# Shaping an antibody interface on PHIKZ252

A glycine sits in one of the helices of the target protein PHIKZ252, leaving room where any other residue would put a side chain. The site around it mixes leucines, isoleucines and a valine with acidic aspartates. Here we follow an antibody Fv through substitutions that face this surface or lie nearby. All structures and outcomes are model predictions, and none has been checked by experiment.

Target sequence: MKYVFSLIITMVAMSVNAQPVTVSSCYVLHSLAKNMVQFYTNGGEPLEMYAILQDELSIAIDKNQSDKALAINIALDNVDVIYQNLTDPALKLLAKSEGSDLGEMLTEKLSNGCFNIVGEELYDN

Starting antibody: VH: QVQLQQSGPRLVRPSQTLSLTCAISGDSENIKTPYWSWIRQSPSRGLEWLGRTRPVYNGLNDYAVSVKSRITVNPDTSRNQFTLQLNSVTPEDTALYYCARSRRVTSPFDIWGQGTLVTVSS VL: QSALTQPASVSGSPGQSITISCTGTSSDIGFGNYVSWYQQHPDKAPKVLLYEVNKRPSGVSSRFSGSKSGNTASLTISGLQAEDQADYHCSSRAILESRVFGGGTKLTVL

The predicted pose of the binder on its target:
Amino acid sequence: MKYVFSLIITMVAMSVNAQPVTVSSCYVLHSLAKNMVQFYTNGGEPLEMYAILQDELSIAIDKNQSDKALAINIALDNVDVIYQNLTDPALKLLAKSEGSDLGEMLTEKLSNGCFNIVGEELYDN
Amino acid sequence: QVQLQQSGPRLVRPSQTLSLTCAISGDSENIKTPYWSWIRQSPSRGLEWLGRTRPVYNGLNDYAVSVKSRITVNPDTSRNQFTLQLNSVTPEDTALYYCARSRRVTSPFDIWGQGTLVTVSS
Amino acid sequence: QSALTQPASVSGSPGQSITISCTGTSSDIGFGNYVSWYQQHPDKAPKVLLYEVNKRPSGVSSRFSGSKSGNTASLTISGLQAEDQADYHCSSRAILESRVFGGGTKLTVL
Repeated sequence: MKYVFSLIITMVAMSVNAQPVTVSSCYVLHSLAKNMVQFYTNGGEPLEMYAILQDELSIAIDKNQSDKALAINIALDNVDVIYQNLTDPALKLLAKSEGSDLGEMLTEKLSNGCFNIVGEELYDN
Repeated sequence: QVQLQQSGPRLVRPSQTLSLTCAISGDSENIKTPYWSWIRQSPSRGLEWLGRTRPVYNGLNDYAVSVKSRITVNPDTSRNQFTLQLNSVTPEDTALYYCARSRRVTSPFDIWGQGTLVTVSS
Repeated sequence: QSALTQPASVSGSPGQSITISCTGTSSDIGFGNYVSWYQQHPDKAPKVLLYEVNKRPSGVSSRFSGSKSGNTASLTISGLQAEDQADYHCSSRAILESRVFGGGTKLTVL
């Protein structure tokens, strides 16, 4: 089985101006985190997720959707850590032994963290 | 200004657990949102990122593949500190250990602790 | 060993310009513009010189500049001074490893 992927991500520096975290951003983030978990569960990989989210970020910026853009930036920051935790054999075994859904736990850790800092600036102090 | 002060033993025996503490001072109002990392330095491997925690996400941590099975990074926001535990050490874990801050997962490490030289030997 | 390859040493005379290269794979350095450079004097912690390829933190001299083409980033020090003698480390965000570093470059000012 051979896969030749030449994924050249030409980085367009996309900065979100400093803004406070809002409740709206955190609800969007919760949905993004659920989507990331589902994507990885179905065999998706971090490089593909980066490309998807960077496209979505461009659209949100073009449409002046600042709450959504902030949420996508938070999701981008967590692409690798969600993947690594979701695919960690030790964490999988722990969640199974506790009767917990690992994907749901990771989603809630990210979104609850977001809700706990509503009103604070997360980027560009 | 934020400052990082490290503490912990300088000598650890093989197969034991290396434990280090990084105390955060100066700007204590927002220790939950930065990323707090451990980085080590040795002549043979140079600088090596080991892992990080972002306290706001409580336990959603990220670790280097090379140490993932042996490492834990724990925040302790009530004491303005975070810790490193590295299990089952060998002489290959001998290094100068740093704690460091970054504001985003992609940001540079803009504040570093003073470093703790840890020797692993019998 | 190191995910990013740097020359082990470079040297220059005061007033000259020198360039330190940093090369890796697409997944280690070719992904985006997240290259940083650190200066480390003996017995000191590293200090940020550049981030996002070519941005300087407040207080860093304009003699330090950076660039990136494909999988190779470069640090250029112009107007070399004796106090520039130090170790220089490149770093990048990598897919799945969060951060990777180069092996470091020892700069000697003759």

Residues are numbered sequentially along each chain, not by an antibody numbering scheme, and antibody residues are marked heavy or light. Each mutant is built from the current lead, the best design so far, and compared with it.

## The light-chain loops and the CDR-H2 tyrosine

What happens when light G32V and N33V put adjacent valines into CDR-L1? The pair is predicted to destabilize the complex severely and is dropped. Neither original residue holds a steady contact with the target, and the mutant cannot be placed reliably. Branched valines may distort a loop that relies on the backbone freedom of glycine or asparagine, but their effects cannot be separated.

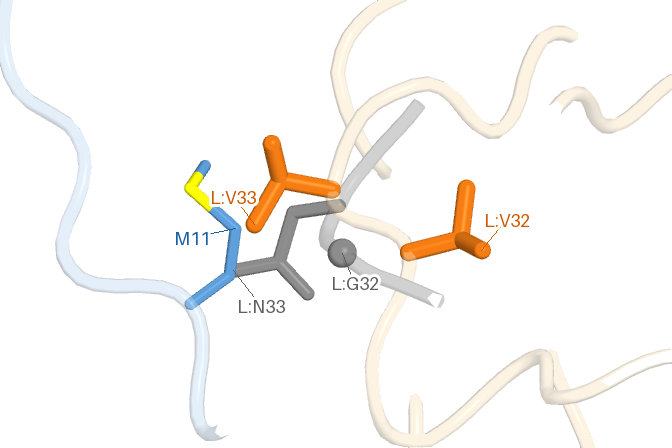
Light G32V and N33V are overlaid on the earlier pose near target M11, with old side chains in gray, new ones in orange and the target in blue. Dashes in these pictures mark polar contacts in a single prediction; the discussion ignores those that don't recur across predictions.

How does light S98G, which removes a small polar side chain from CDR-L3, fare? It ranks better and becomes the current lead. Neither serine nor glycine consistently touches the target here. Nearby, light L96 gains contact with target D80, while light F31 loses contact with target Y50. Glycine may let the loop settle differently, though the contacts offer no clear explanation.

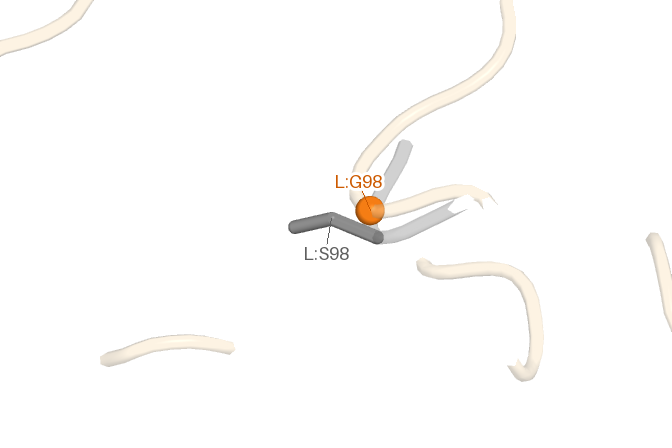
Light S98G is shown with no target residue close enough to draw.

What if heavy Y57A in CDR-H2 is combined with light R93G in CDR-L3? The modelled interaction gets much weaker, so the current lead stays. In that lead, heavy Y57 rests against target N78 and L110, and light R93 lies against target Y50. Both large side chains are stripped away, and no dependable binding arrangement emerges. This mutant alone cannot tell us which loss matters.

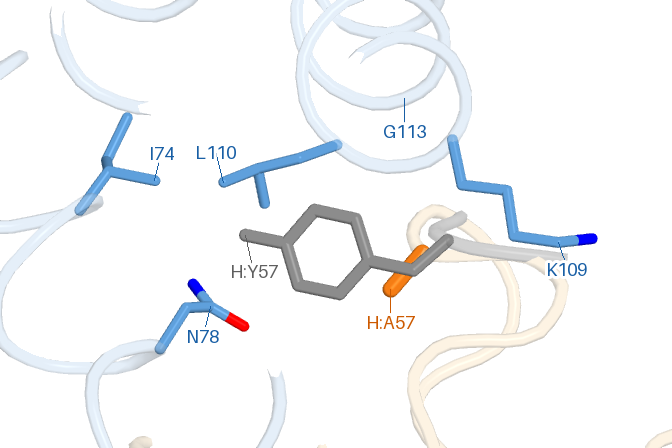
Heavy Y57A is overlaid on the earlier pose beside target N78, L110 and G113.

Does light Y34V, trading a CDR-L1 ring for a small branched side chain, make a difference? It ranks about the same and is not kept. The tyrosine only grazes target T10 and M11, and valine meets target V12 instead. One minor contact appears to replace another.

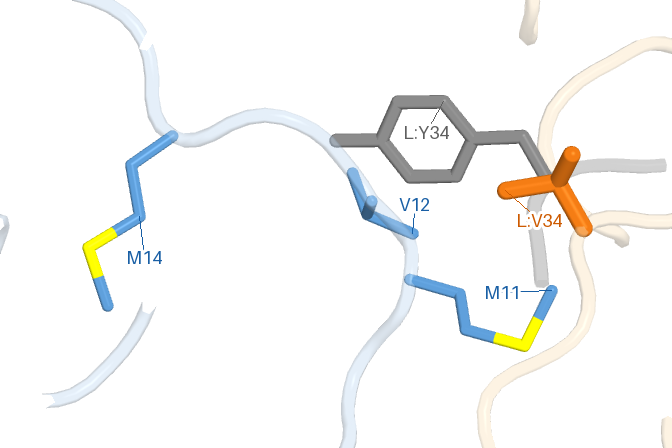
Light Y34V is shown near target M11, V12 and M14.

## The heavy-chain loops and their surroundings

What does heavy T33D do in CDR-H1? It is expected to hurt badly and is set aside. The threonine sits against target I117 and L122, whereas the mutant has no well-defined position on the target. A likely reason is that aspartate must shed water to approach these hydrophobic residues, which offer its charge nothing in return.

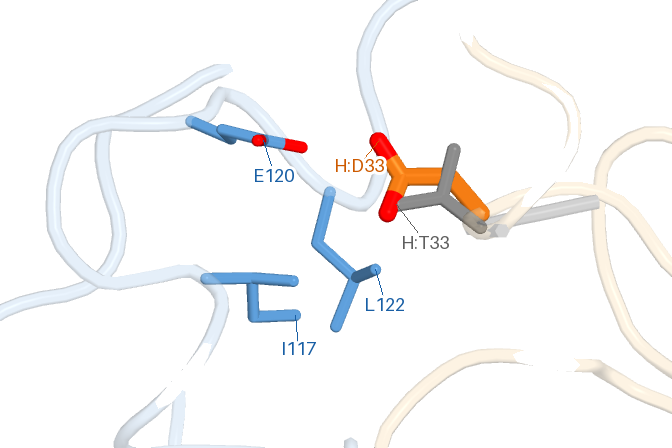
Heavy T33D is overlaid on the earlier pose beside target I117, E120 and L122.

How about heavy R103E in CDR-H3 together with light G32D in CDR-L1? This mutant ranks far worse, and neither substitution is retained. In the current lead, heavy R103 brushes target D124 and N125, and light G32 just reaches target T10 and M11. The mutant's placement is too uncertain to read contacts from. Glutamate might repel target D124, or aspartate might strain the light-chain loop, and both could be true.

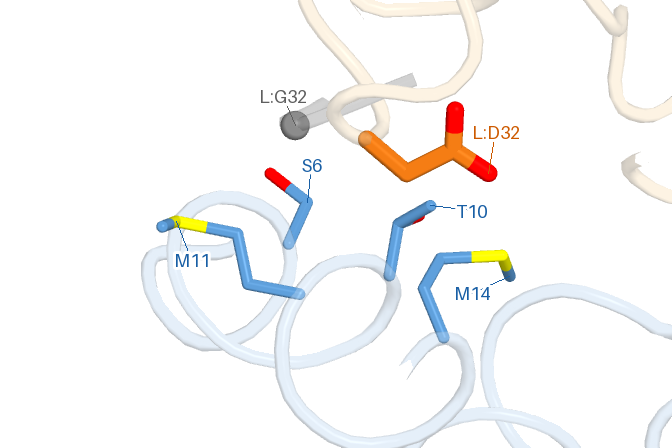
Light G32D is overlaid on the earlier pose near target T10, M11 and M14.

What follows from heavy L60D in CDR-H2? A large destabilization is predicted, and leucine stays. It nestles against target V81, I82 and N85, on a largely nonpolar stretch of helix. With aspartate, no convincing complex forms in the model, plausibly because a charge replaces a hydrophobic contact.

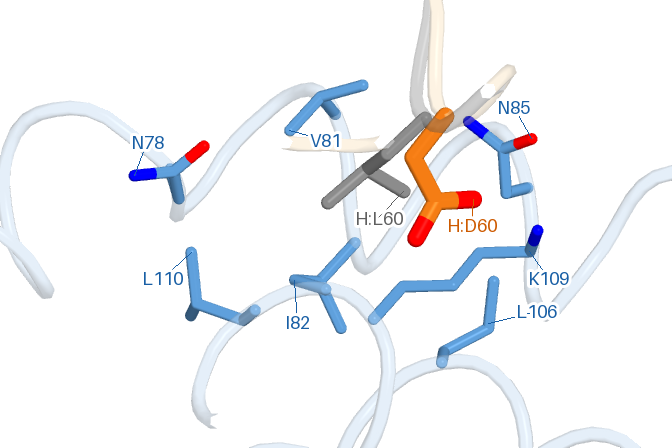
Heavy L60D is overlaid on the earlier pose among target V81, I82, N85 and L110.

What does heavy Y57A do on its own? It ranks far worse than the current lead and is discarded. Alanine lacks the ring that reaches target N78 and L110, and the antibody no longer finds a clear docking position. This substitution is therefore enough to cause a large predicted loss without light R93G, whose own effect remains unknown.

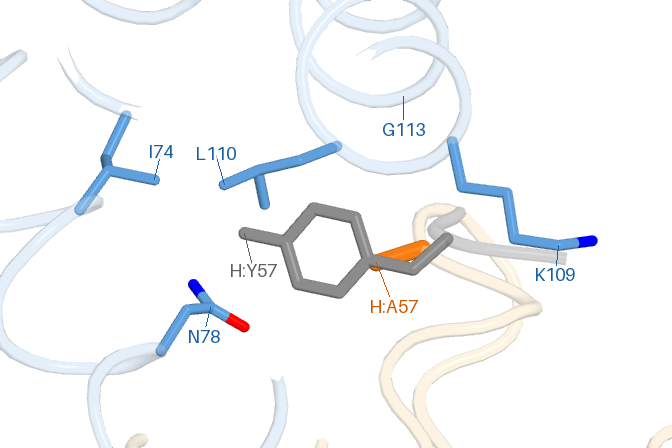
The single substitution heavy Y57A is overlaid on the earlier pose near target N78, L110 and G113.

Where do heavy V56M in CDR-H2 and heavy V105K in CDR-H3 take the design? The modelled interaction gets weaker, and both are left behind. Methionine keeps the valine's contact with target I117. Lysine stays against target D77 and adds a hydrogen bond to its backbone. However, light F31 loses target L47, and light L96 loses target Y83. These losses may outweigh the new bond, although neither substitution can be singled out.

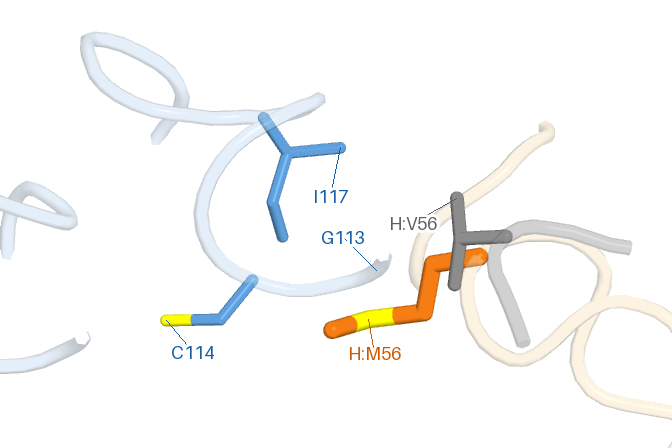
Heavy V56M is shown beside target G113, C114 and I117.

## The acidic patch and the hydrophobic helix faces

How does CDR-L3 respond to light R93Y? The predicted stability is essentially unchanged, so arginine remains. Where arginine leans on target Y50, tyrosine hydrogen bonds to target Y50 and D80. Heavy R104 also gains contacts with target N73 and D77, while light F31 lets go of target L47. The gains and losses seem to balance.

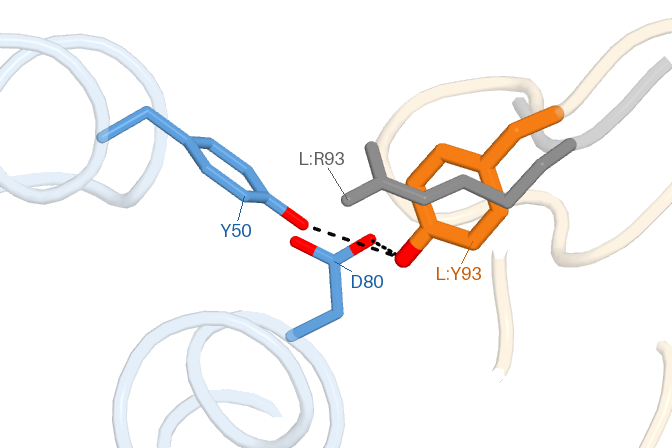
Light R93Y is shown with target Y50 and D80.

What about an aromatic ring in CDR-H2, through heavy L60Y? It is expected to hurt greatly and is not adopted. Leucine fits against target V81, I82 and N85, but the tyrosine mutant yields no trustworthy arrangement. Since aspartate also fares poorly, this spot probably selects for both nonpolar character and moderate size.

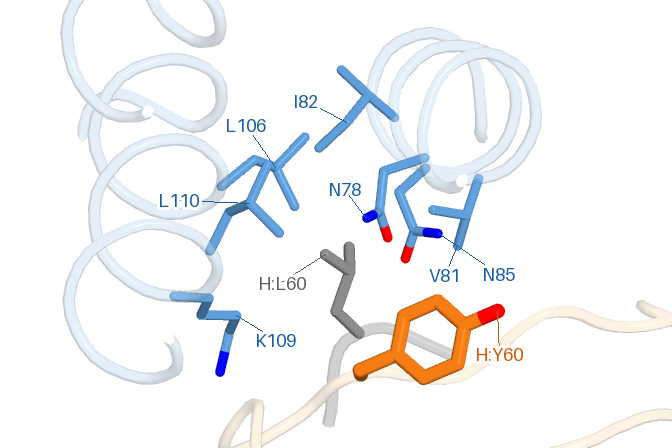
Heavy L60Y is overlaid on the earlier pose among target V81, I82, N85 and L106.

What comes of heavy V56I, which adds a single carbon to CDR-H2? It is predicted to stabilize the complex and joins light S98G in the current lead. Like valine, isoleucine touches target I117. Elsewhere, heavy Y57 gains contact with target G113, and heavy K68 in the framework forms a salt bridge with target D88. The extra bulk may adjust how the loop sits while preserving valine's branched shape.

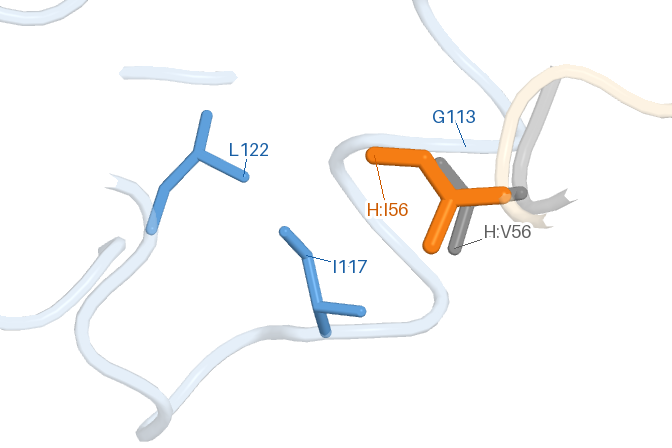
Heavy V56I is shown beside target G113, I117 and L122.

Next door, what is the effect of heavy Y57L? The modelled interaction becomes far weaker, and tyrosine is kept. In the current lead, it hydrogen bonds to target N78 and lies across target N78, L110 and G113. The leucine mutant cannot be positioned with any certainty. Hydrophobicity alone seems insufficient, perhaps because a flat ring covers the surface over a glycine better than a shorter, forked side chain.

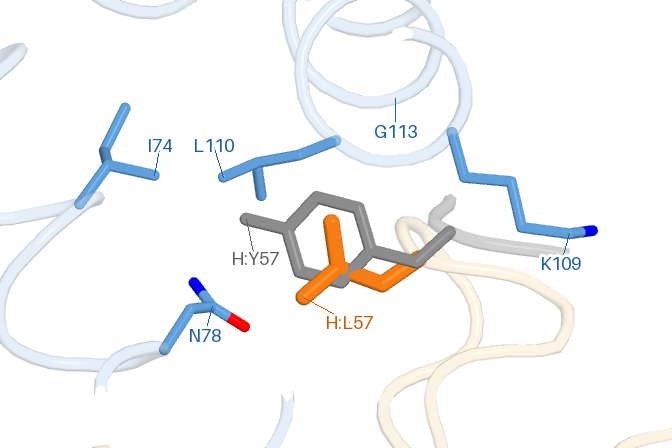
Heavy Y57L is shown with target N78, L110 and G113.

How does heavy R104Y play out in CDR-H3? It ranks far worse and goes no further. Arginine makes a salt bridge with target D77, hydrogen bonds to the backbone of target M14 and rests on target Y123. No reliable geometry emerges for the mutant. Tyrosine offers bulk and a hydroxyl but cannot form the salt bridge, which may account for the loss.

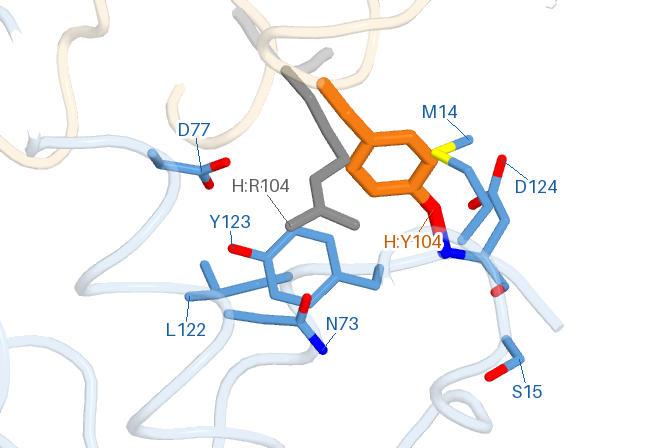
Heavy R104Y is shown near target M14, D77 and Y123.

And light R93N, which puts a short amide into CDR-L3? It is predicted to destabilize the complex greatly, leaving the current lead in place. In that lead, arginine touches and hydrogen bonds to target Y50 and pairs with the charge of target D80. Asparagine makes no lasting contact.

The heavy chain's contacts change too: heavy R54 gains a salt bridge with target D77, but heavy Y57, L60 and K68 lose target G113, I82 and D88, respectively. Because uncharged tyrosine is tolerated at light position 93 in an earlier lead, reach may matter more here than charge.

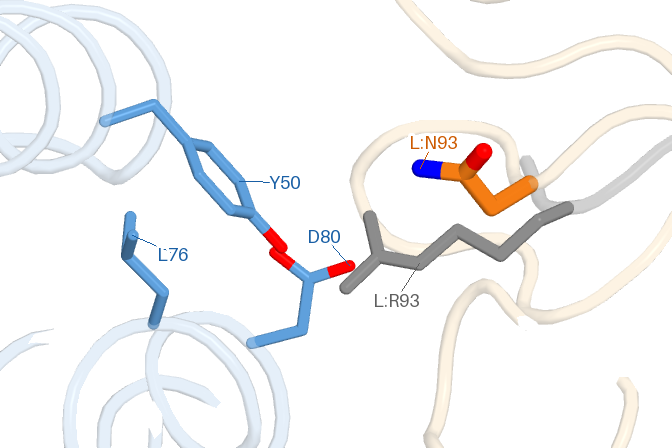
Light R93N is shown with target Y50, L76 and D80.

## Across CDR-H1, CDR-L3 and CDR-H2

What happens when heavy T33I in CDR-H1 accompanies light L96P in CDR-L3? The modelled interaction gets stronger, and both enter the current lead. Isoleucine keeps the contact with target I117 and trades target L122 for E120. Proline retains leucine's contacts with target P46 and Y83 and the backbone hydrogen bond to target Q84. It gives up target D80, along with the close packing against Q84.

The antibody also shifts on the target. Heavy R52 gains a salt bridge with target D80, and heavy I56 reaches target G113. In exchange, heavy R54 leaves target L122, heavy Y57 leaves target N78, and heavy D62 comes close to the like charge of target D80. Isoleucine may suit its hydrophobic neighbor and proline may stiffen its loop, but the credit belongs to the pair.

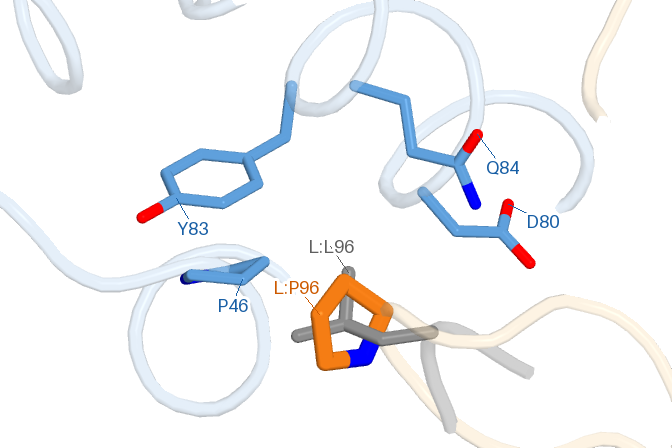
Light L96P is shown beside target P46, D80, Y83 and Q84.

What changes when heavy Y57F removes the tyrosine's hydroxyl? The mutant ranks level with the current lead and is not carried forward. Phenylalanine covers target L110 and G113 just as tyrosine does, while heavy L60 gains target L110 and heavy I56 loses target G113. Set beside alanine and leucine, this suggests that the ring is what counts, at least in a pose that already lacks the hydrogen bond to target N78.

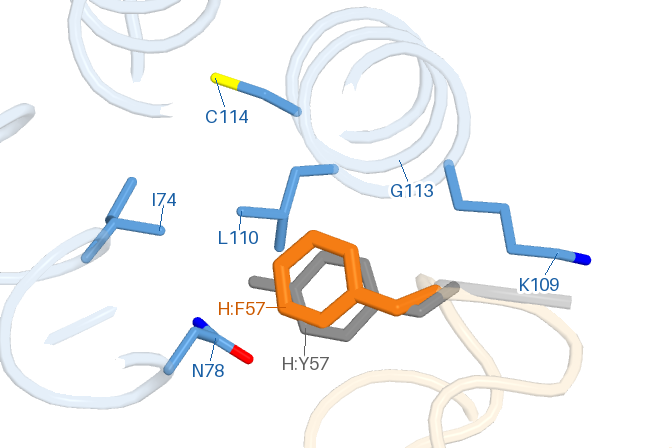
Heavy Y57F is shown with target N78, L110, G113 and C114.

## The whole interface

The best design carries heavy T33I and V56I with light L96P and S98G. It ranks far better than the starting antibody, and its interface is predicted with confidence.

Final antibody: VH: QVQLQQSGPRLVRPSQTLSLTCAISGDSENIKIPYWSWIRQSPSRGLEWLGRTRPIYNGLNDYAVSVKSRITVNPDTSRNQFTLQLNSVTPEDTALYYCARSRRVTSPFDIWGQGTLVTVSS VL: QSALTQPASVSGSPGQSITISCTGTSSDIGFGNYVSWYQQHPDKAPKVLLYEVNKRPSGVSSRFSGSKSGNTASLTISGLQAEDQADYHCSSRAIPEGRVFGGGTKLTVL

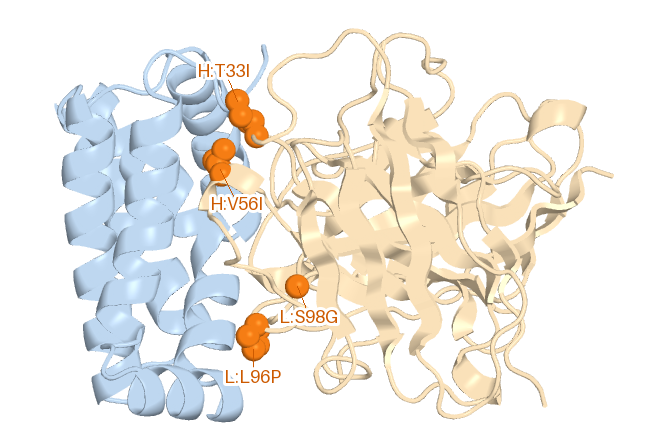
The whole final complex is shown with the target in pale blue, the antibody in pale orange and the side chains that differ from the start as orange spheres.

The predictions favor a closely fitted, hydrophobic CDR-H2. That means an aromatic ring at heavy 57 over target L110 and G113, leucine at heavy 60 against target V81 and I82, and isoleucine in preference to valine at heavy 56 beside target I117. Isoleucine at heavy 33, also against target I117, is favored jointly with proline at light 96, against target P46 and Y83. Glycine at light 98 is expected to help without touching the target.

At the acidic patch, the predictions favor long side chains with polar ends. Arginine at heavy 104 pairs with target D77, and arginine or tyrosine at light 93 reaches target D80. In the final model, heavy R52 and R103 add salt bridges to target D80 and D124, respectively.

The substitutions to avoid are aspartate at heavy 33 or 60, tyrosine at heavy 60 or 104, loss of the ring at heavy 57, and a short side chain at light 93. Replacing light G32 or N33, reversing the charge of heavy R103, and introducing heavy V56M or V105K also call for caution, although the predicted losses there come only from paired substitutions.